Researcher: The surface this nanobody covers is a largely hydrophobic patch of loops, strands and a little helix on a Flavobacterium protein containing a transcription elongation factor GreA/GreB C-terminal domain.

Target: MKYEKVVVDKKELEVLKTLFSTIHNGKDKTYRLSFDKLMEEIKKAMVLDSSKMPLDVIRLNSVVTIKTDFGGEKKFQIVIPSKSDLSQNKLSVMAPMGLALFGYAENDEVKWEFPSGLNTIRITKVEQPL

Starting nanobody: EVQLVESGGGLVQAGGSLRLFCAASGFTSSDYFISWLRQAPGKRREWVALIASTGVTRYADSVKDRFTISRDNAKNTVSLQMNSLKPEDTAIYFCARANWYYFFGSEDSYDYWGQGTQVTVSS

Predicted complex (target, then binder):
């Protein structure tokens, strides 16, 4: 983990808090674990003004390229739920994969639970739209 | 649009083999994987194997080295070759599809299910 903790834009943190307040609990164990993990990391997060945010950190509207052992290379944009559209490669930040990646940096590795157990996701590229 | 239909189930003696098929019409995107799951009488459904669109496979420990999952792109089918069958392999076998981005470790994560095929292994 490049920055040793999750890095979050101060304004985006307020958006995330609002989204989390509307989350529907009672889904399966892995979703709750991913959600709880992100909430723990946010408590320890480096919170920055937008002008100070590193360009290599996953944030709202970031275009992310990841590599997995079994899914190959995937490229998608992290968006708020209302803008989610998988046909256009726009993934909700509230989806399990979105929750797992948010606030991590390019070249970080993230653990993800699949049917076969824990797997590693490598973040190979982070691009910020202008 | 997306349909999953299992076939190939039946009755077999212990030590025997069966091959299950999952016809996966509309299965084309690299964002998805196919799993086989099974439910024995009175038990909860358990994951058996998966195959990714990349061809990568994973197996539950209980079936490792006895079962082989494979894909035939020309026939749009996923198959499960089951060798050295045991009475405890008796179950209804299901194929199911999930999206990598939305998978969170439960049956609710699969967006399409087949109707199941019965496998019975006699002692």
């Amino acid at each position: 983990m490049k920055y040793e903790k999750v890095v979050v834009d101060k304004k985006e943190l307020e958006v995330l808090k609002t989204l989390f307040s509307t989350i529907h609990n009672g889904k399966d164990k892995t979703y709750r674990l991913s959600f709880d993990k992100l909430m723990e990391e946010i408590k320890k997060a480096m919170v920055l003004d937008s002008s100070k945010m590193p360009l290599d950190v996953i944030r709202l509207n970031s275009v992310v390229t990841i590599k997995t052992d079994f899914g190959g290379e995937k490229k998608f944009q992290i968006v708020i739920p209302s803008k989610s559209d998988l046909s256009q490669n726009k993934l909700s930040v509230m989806a399990p994969m979105g929750l797992a990646l948010f606030g991590y940096a390019e070249n970080d590795e993230v653990k993800w639970e699949f049917p076969s157990g824990l797997n590693t996701i490598r973040i190979t590229k982070v691009e910020q739209p202008l | 649009e997306v349909q999953l239909v299992e076939s190939g189930g039946g009755l077999v003696q212990a030590g025997g083999s069966l091959r299950l098929f999952c016809a996966a019409s509309g299965f084309t995107s690299s964002d998805y994987f196919i799993s086989w799951l099974r439910q024995a009488p009175g038990k909860r459904r358990e994951w058996v194997a998966l195959i990714a669109s990349t061809g990568v496979t994973r197996y539950a420990d209980s079936v490792k080295d006895r079962f082989t999952i494979s894909r035939d792109n020309a026939k749009n089918t996923v198959s499960l070759q089951m060798n050295s069958l045991k009475p405890e392999d008796t179950a209804i076998y299901f194929c199911a599809r999930a999206n990598w981005y939305y998978f969170f470790g439960s049956e609710d994560s699969y967006d399409y299910w087949g109707q199941g095929t019965q496998v019975t292994v006699s002692s």

How do they meet?

Modeller: Structures and binding outcomes here are all computed, not measured. Numbering is sequential along each chain, with no antibody scheme. The binder's CDR2 covers target F70, its CDR3 spreads over target M97, F114 and P115, and its D31 forms a salt bridge with target K74. Each trial mutates the baseline, the best binder so far.

Researcher: What does W100L do in CDR3?

Modeller: It ranks higher and becomes the baseline. Leucine keeps tryptophan's contacts with target F70 and F114 but releases G71 and K74, and binder D31 now rests against that lysine. Tryptophan may be a little bulky here.

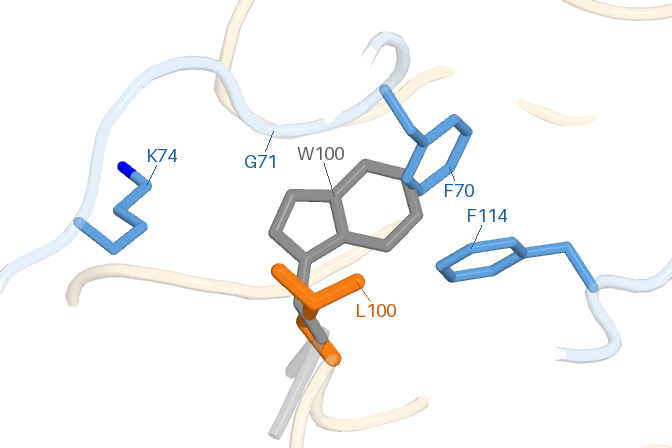
W100L beside target F70, G71, K74 and F114, with the old side chain gray, the new one orange and target residues blue. Only one of the repeated predictions is pictured each time, with dashes for its possible hydrogen bonds; the description keeps to bonds found in a majority of the models.

Researcher: And F104M, further along CDR3?

Modeller: Predicted affinity is about the same, so the baseline stays. Methionine holds target T30 and P96 while losing L33, suggesting that the ring is dispensable.

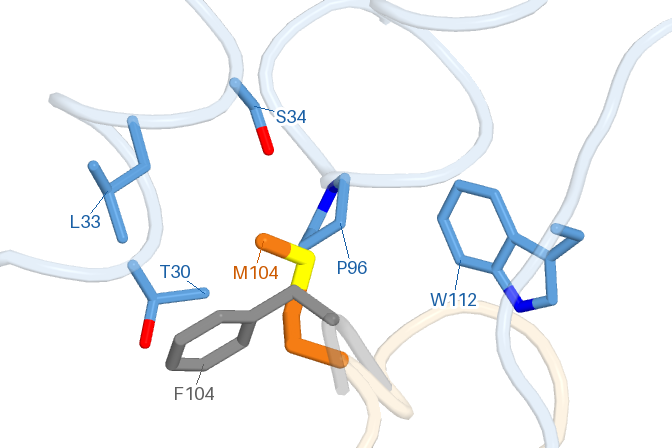
F104M with target T30, L33 and P96.

Researcher: What about D31W in CDR1, R58N in CDR2 and G105Y in CDR3?

Modeller: That variant ranks far lower. W31 trades the salt bridge for packing and a hydrogen bond to target G71's backbone. N58 still touches target S116, and Y105 leans on target E113. Losing the charge pair may hurt, but no mutation is isolated.

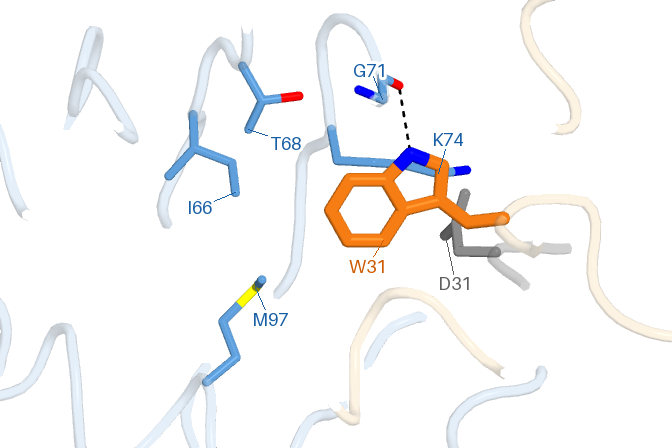
D31W among target G71, K74 and M97.

Researcher: How do L100A, F103Y and F104Q fare in CDR3?

Modeller: Predicted affinity decreases sharply, and the binder sits differently. Alanine only grazes the target where leucine lay against F70 and F114. Binder Y103 and Q104 now hydrogen-bond to target D28 and K27, respectively. Shrinking position 100 may remove a hydrophobic anchor.

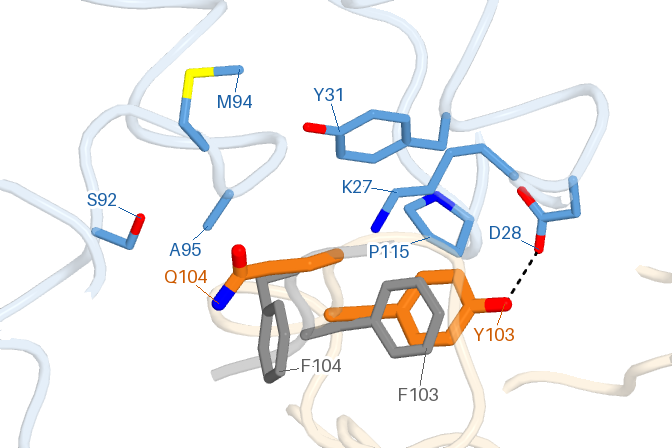
F103Y and F104Q near target K27, D28, A95 and P115, with the old binder laid onto the new pose.

Researcher: What follows from V56D in CDR2 with Y102L and F104Y in CDR3?

Modeller: The ranking hardly moves, and the baseline stays. D56 touches target F70 as valine did, L102 loosens tyrosine's hold on target A95 and P96, and Y104 retains target T30 and P96. These positions seem tolerant.

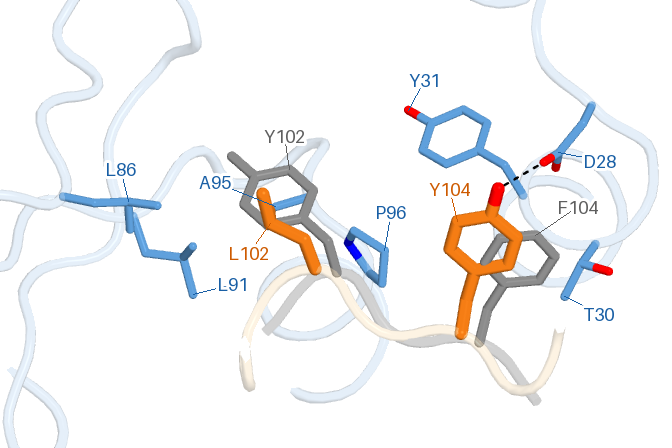
F104Y and Y102L with target T30, L86, A95 and P96.

Researcher: And T54N in CDR2 with N99I in CDR3?

Modeller: This is a much poorer predicted binder, with no reliable placement on the target. Binder T54 had hydrogen-bonded to target F70's backbone, whereas N99 only brushed target L86. That makes T54N a suspect, though either mutation could be responsible.

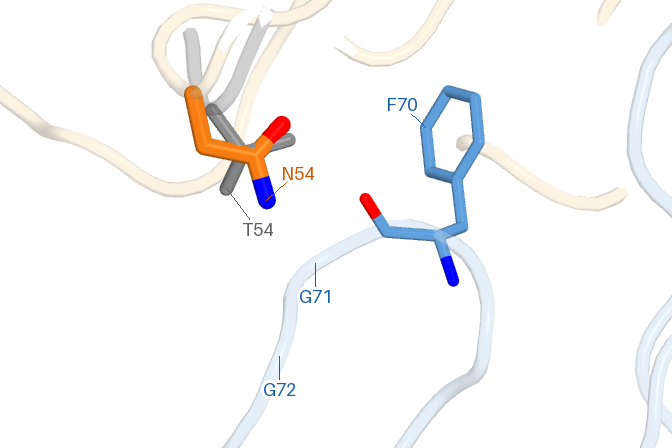
T54N near target F70, G71 and G72, overlaid on the earlier pose.

Researcher: What about F33G in CDR1 with D108I and Y110T in CDR3?

Modeller: Predicted affinity is far lower, and the binding geometry is uncertain. Binder F33 had covered target F70 and P115, D108 paired with target K29, and Y110 skimmed target P115. Removing both a ring and a salt bridge plausibly costs too much.

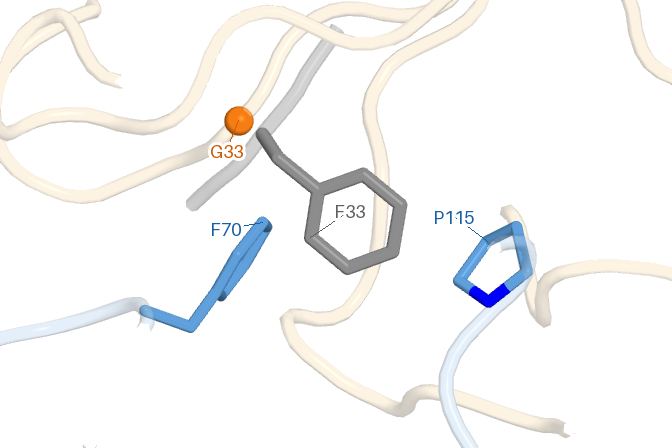
F33G beside target F70 and P115, overlaid on the earlier pose.

Researcher: What does F103V do alone?

Modeller: It ranks lower. Valine reaches target F114 and P115 but misses E113, and binder F104's new contacts with target S34 and W112 do not compensate. A ring probably spans this stretch better than a short, branched side chain.

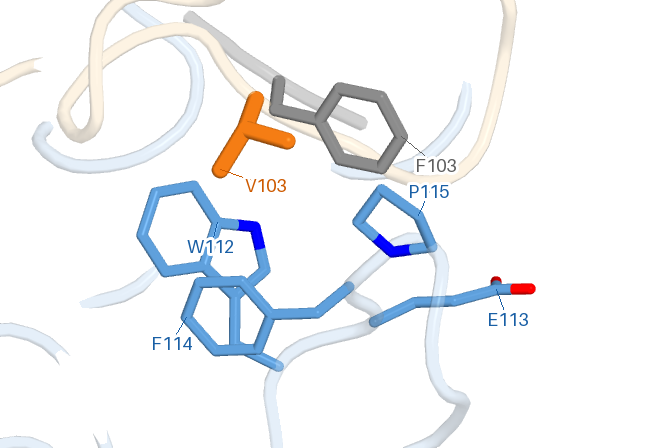
F103V against target W112, E113, F114 and P115.

Researcher: How about V56T, Y102L and D108E?

Modeller: Predicted affinity is essentially unchanged, so none is kept. T56 adds a hydrogen bond to target F70's backbone, L102 shifts from target A95 and P96 to L86, and E108 loses the salt bridge to target K29. That bridge appears nonessential, unless gains mask its loss.

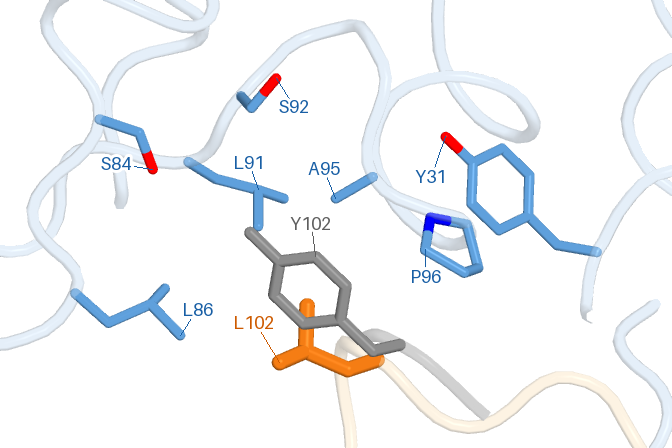
Y102L among target L86, L91, A95 and P96.

Researcher: And F33Y with the CDR3 mutations Y101F and F104M?

Modeller: Together they rank far lower. F101 preserves tyrosine's contacts and M104 still touches target P96, but Y33 loses target P115, and binder L100 leaves target F70 and F114. F104M alone was neutral, which points toward the other mutations or the combination.

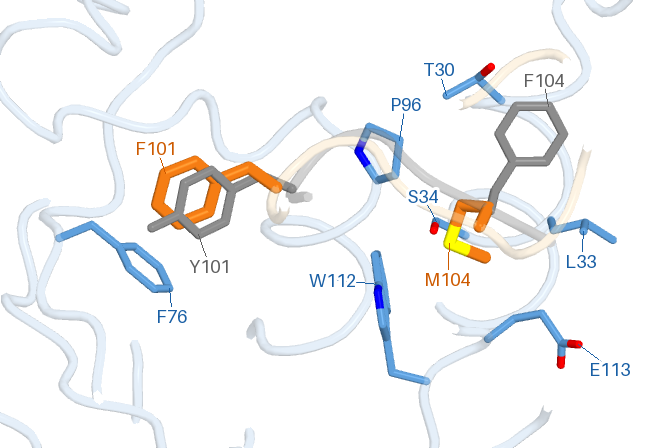
Y101F and F104M with target T30, F76, P96 and W112.

Researcher: What happens with F103Y and F104K?

Modeller: Predicted affinity increases, making this the baseline. Y103 keeps target E113, F114 and P115, while K104 retains target T30 and P96 without L33. Binder F33 and L50 gain contact with target F114, which may help, although neither mutation can take sole credit.

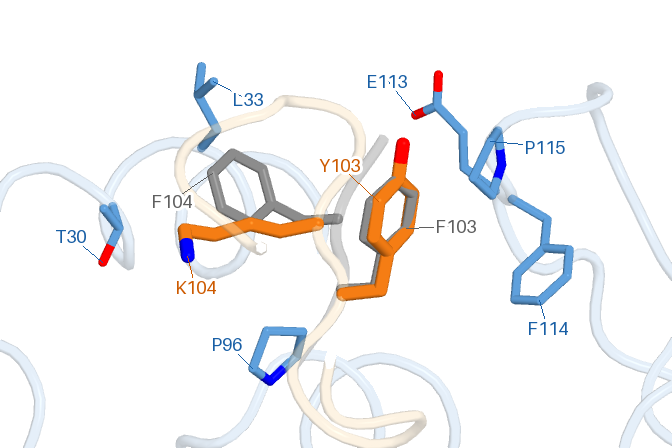
F103Y and F104K beside target T30, P96, E113, F114 and P115.

Researcher: What about D31E, Y103N and G105E?

Modeller: The variant ranks much lower and has no dependable pose. Binder D31 had paired with target K74, and Y103 lay along target E113 to P115. Asparagine removes that ring, and glutamate at 105 might repel target E113, which glycine just grazed.

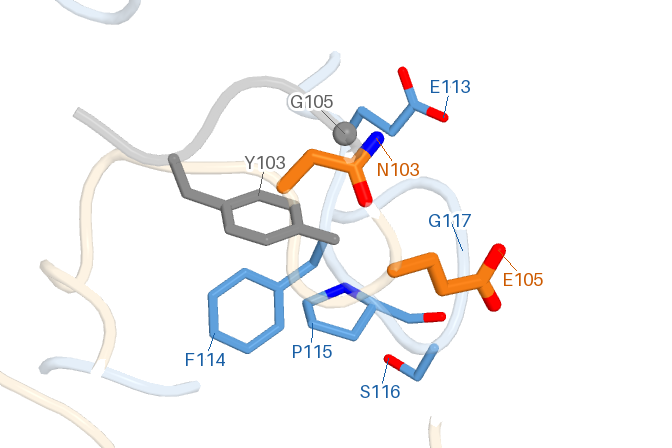
Y103N and G105E near target E113, F114 and P115, overlaid on the earlier pose.

Researcher: And S30I and D31N in CDR1, with Y103V?

Modeller: Predicted affinity decreases greatly, and the binder cannot be placed with confidence. Its S30 had hydrogen-bonded to target K74 alongside D31's salt bridge. Losing that hydroxyl and charge may compound the cost already seen for valine at 103.

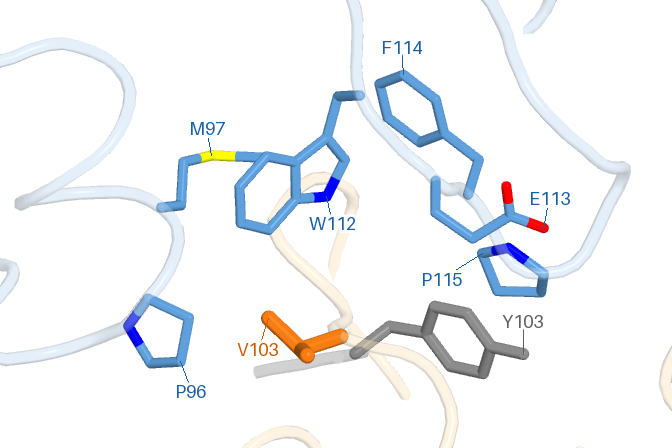
Y103V with target E113, F114 and P115.

Researcher: What does K104Q change?

Modeller: It ranks about level, so K104 stays. Glutamine keeps target T30 and P96 and adds a hydrogen bond to S34, so a positive charge seems unnecessary. This variant also differs from the much poorer L100A, F103Y, F104Q design only at position 100, tying that predicted loss to alanine.

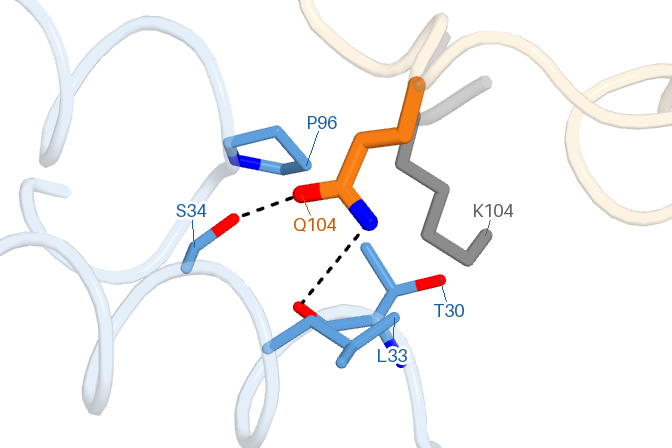
K104Q beside target T30, S34 and P96.

Researcher: How do R58K, L100F and Y103F fare?

Modeller: They give a better predicted binder, which becomes the baseline. Leucine was touching only target F70, whereas F100 also reaches T68, K74, M97 and F114. Binder F103 keeps its packing and adds a backbone hydrogen bond with target W112, and K58 meets target S116 as arginine did. Phenylalanine at 100 may fill the hollow without tryptophan's bulk, though this trial does not separate the mutations.

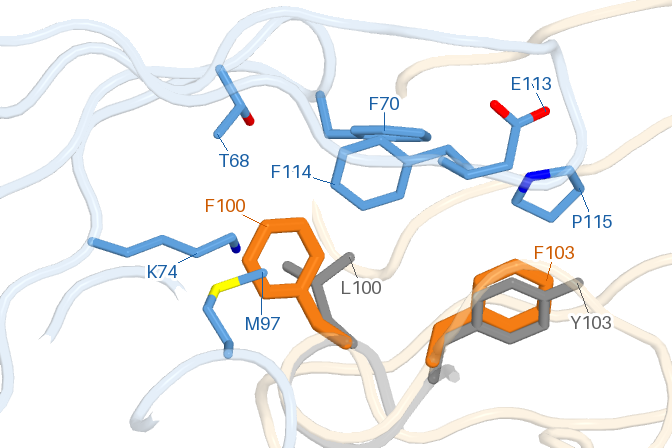
L100F and Y103F among target T68, F70, K74, M97 and F114.

Researcher: And N99Y with Y101W?

Modeller: Predicted affinity is much lower. Y99 settles against target L86, which asparagine only brushed, and W101 keeps tyrosine's contacts while adding target I66. The contacts do not explain the drop.

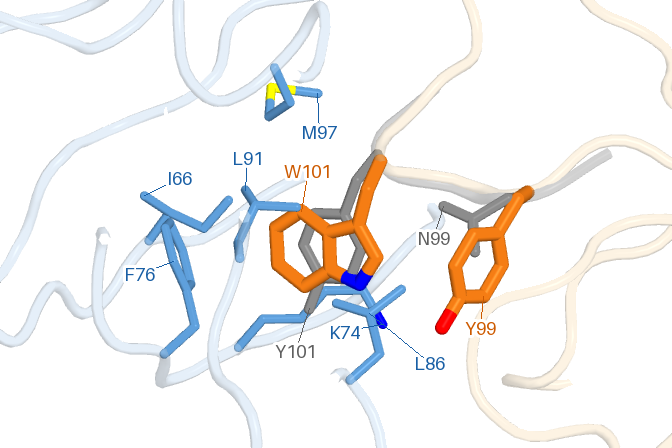
Y101W and N99Y with target I66, F76, L86 and M97.

Researcher: Which design is best overall?

Modeller: The one carrying R58K, W100F and F104K relative to the start. It ranks far higher than the starting nanobody, and its predicted interface is moderately confident.

Final nanobody: EVQLVESGGGLVQAGGSLRLFCAASGFTSSDYFISWLRQAPGKRREWVALIASTGVTKYADSVKDRFTISRDNAKNTVSLQMNSLKPEDTAIYFCARANFYYFKGSEDSYDYWGQGTQVTVSS

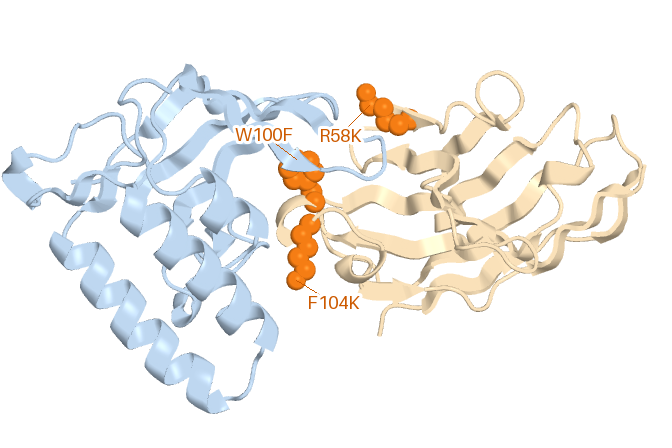
The whole final complex, with the target pale blue, the binder pale orange and side chains that differ from the start as orange spheres.

Researcher: What does this target want from a binder?

Modeller: The predictions favor a hydrophobic CDR3 core of well-fitted side chains. That means phenylalanine at 100 between target F70 and F114, with leucine workable; tyrosine at 101 over target F76, L86 and L91, its backbone bonded to M97; and phenylalanine or tyrosine at 103 along target E113 to P115.

Around that core, the higher-ranked designs keep binder D31 paired with target K74, F33 on target P115, and T54 bonded to target F70's backbone, although these positions change only in combinations. Binder positions 56, 102 and 104 are more permissive, and 104 accepts long polar side chains.

The predictions argue against alanine at 100 or valine at 103, and more tentatively against stripping away the polar partners of target K74 or enlarging 99 and 101 together. Extra contacts alone do not ensure higher predicted affinity.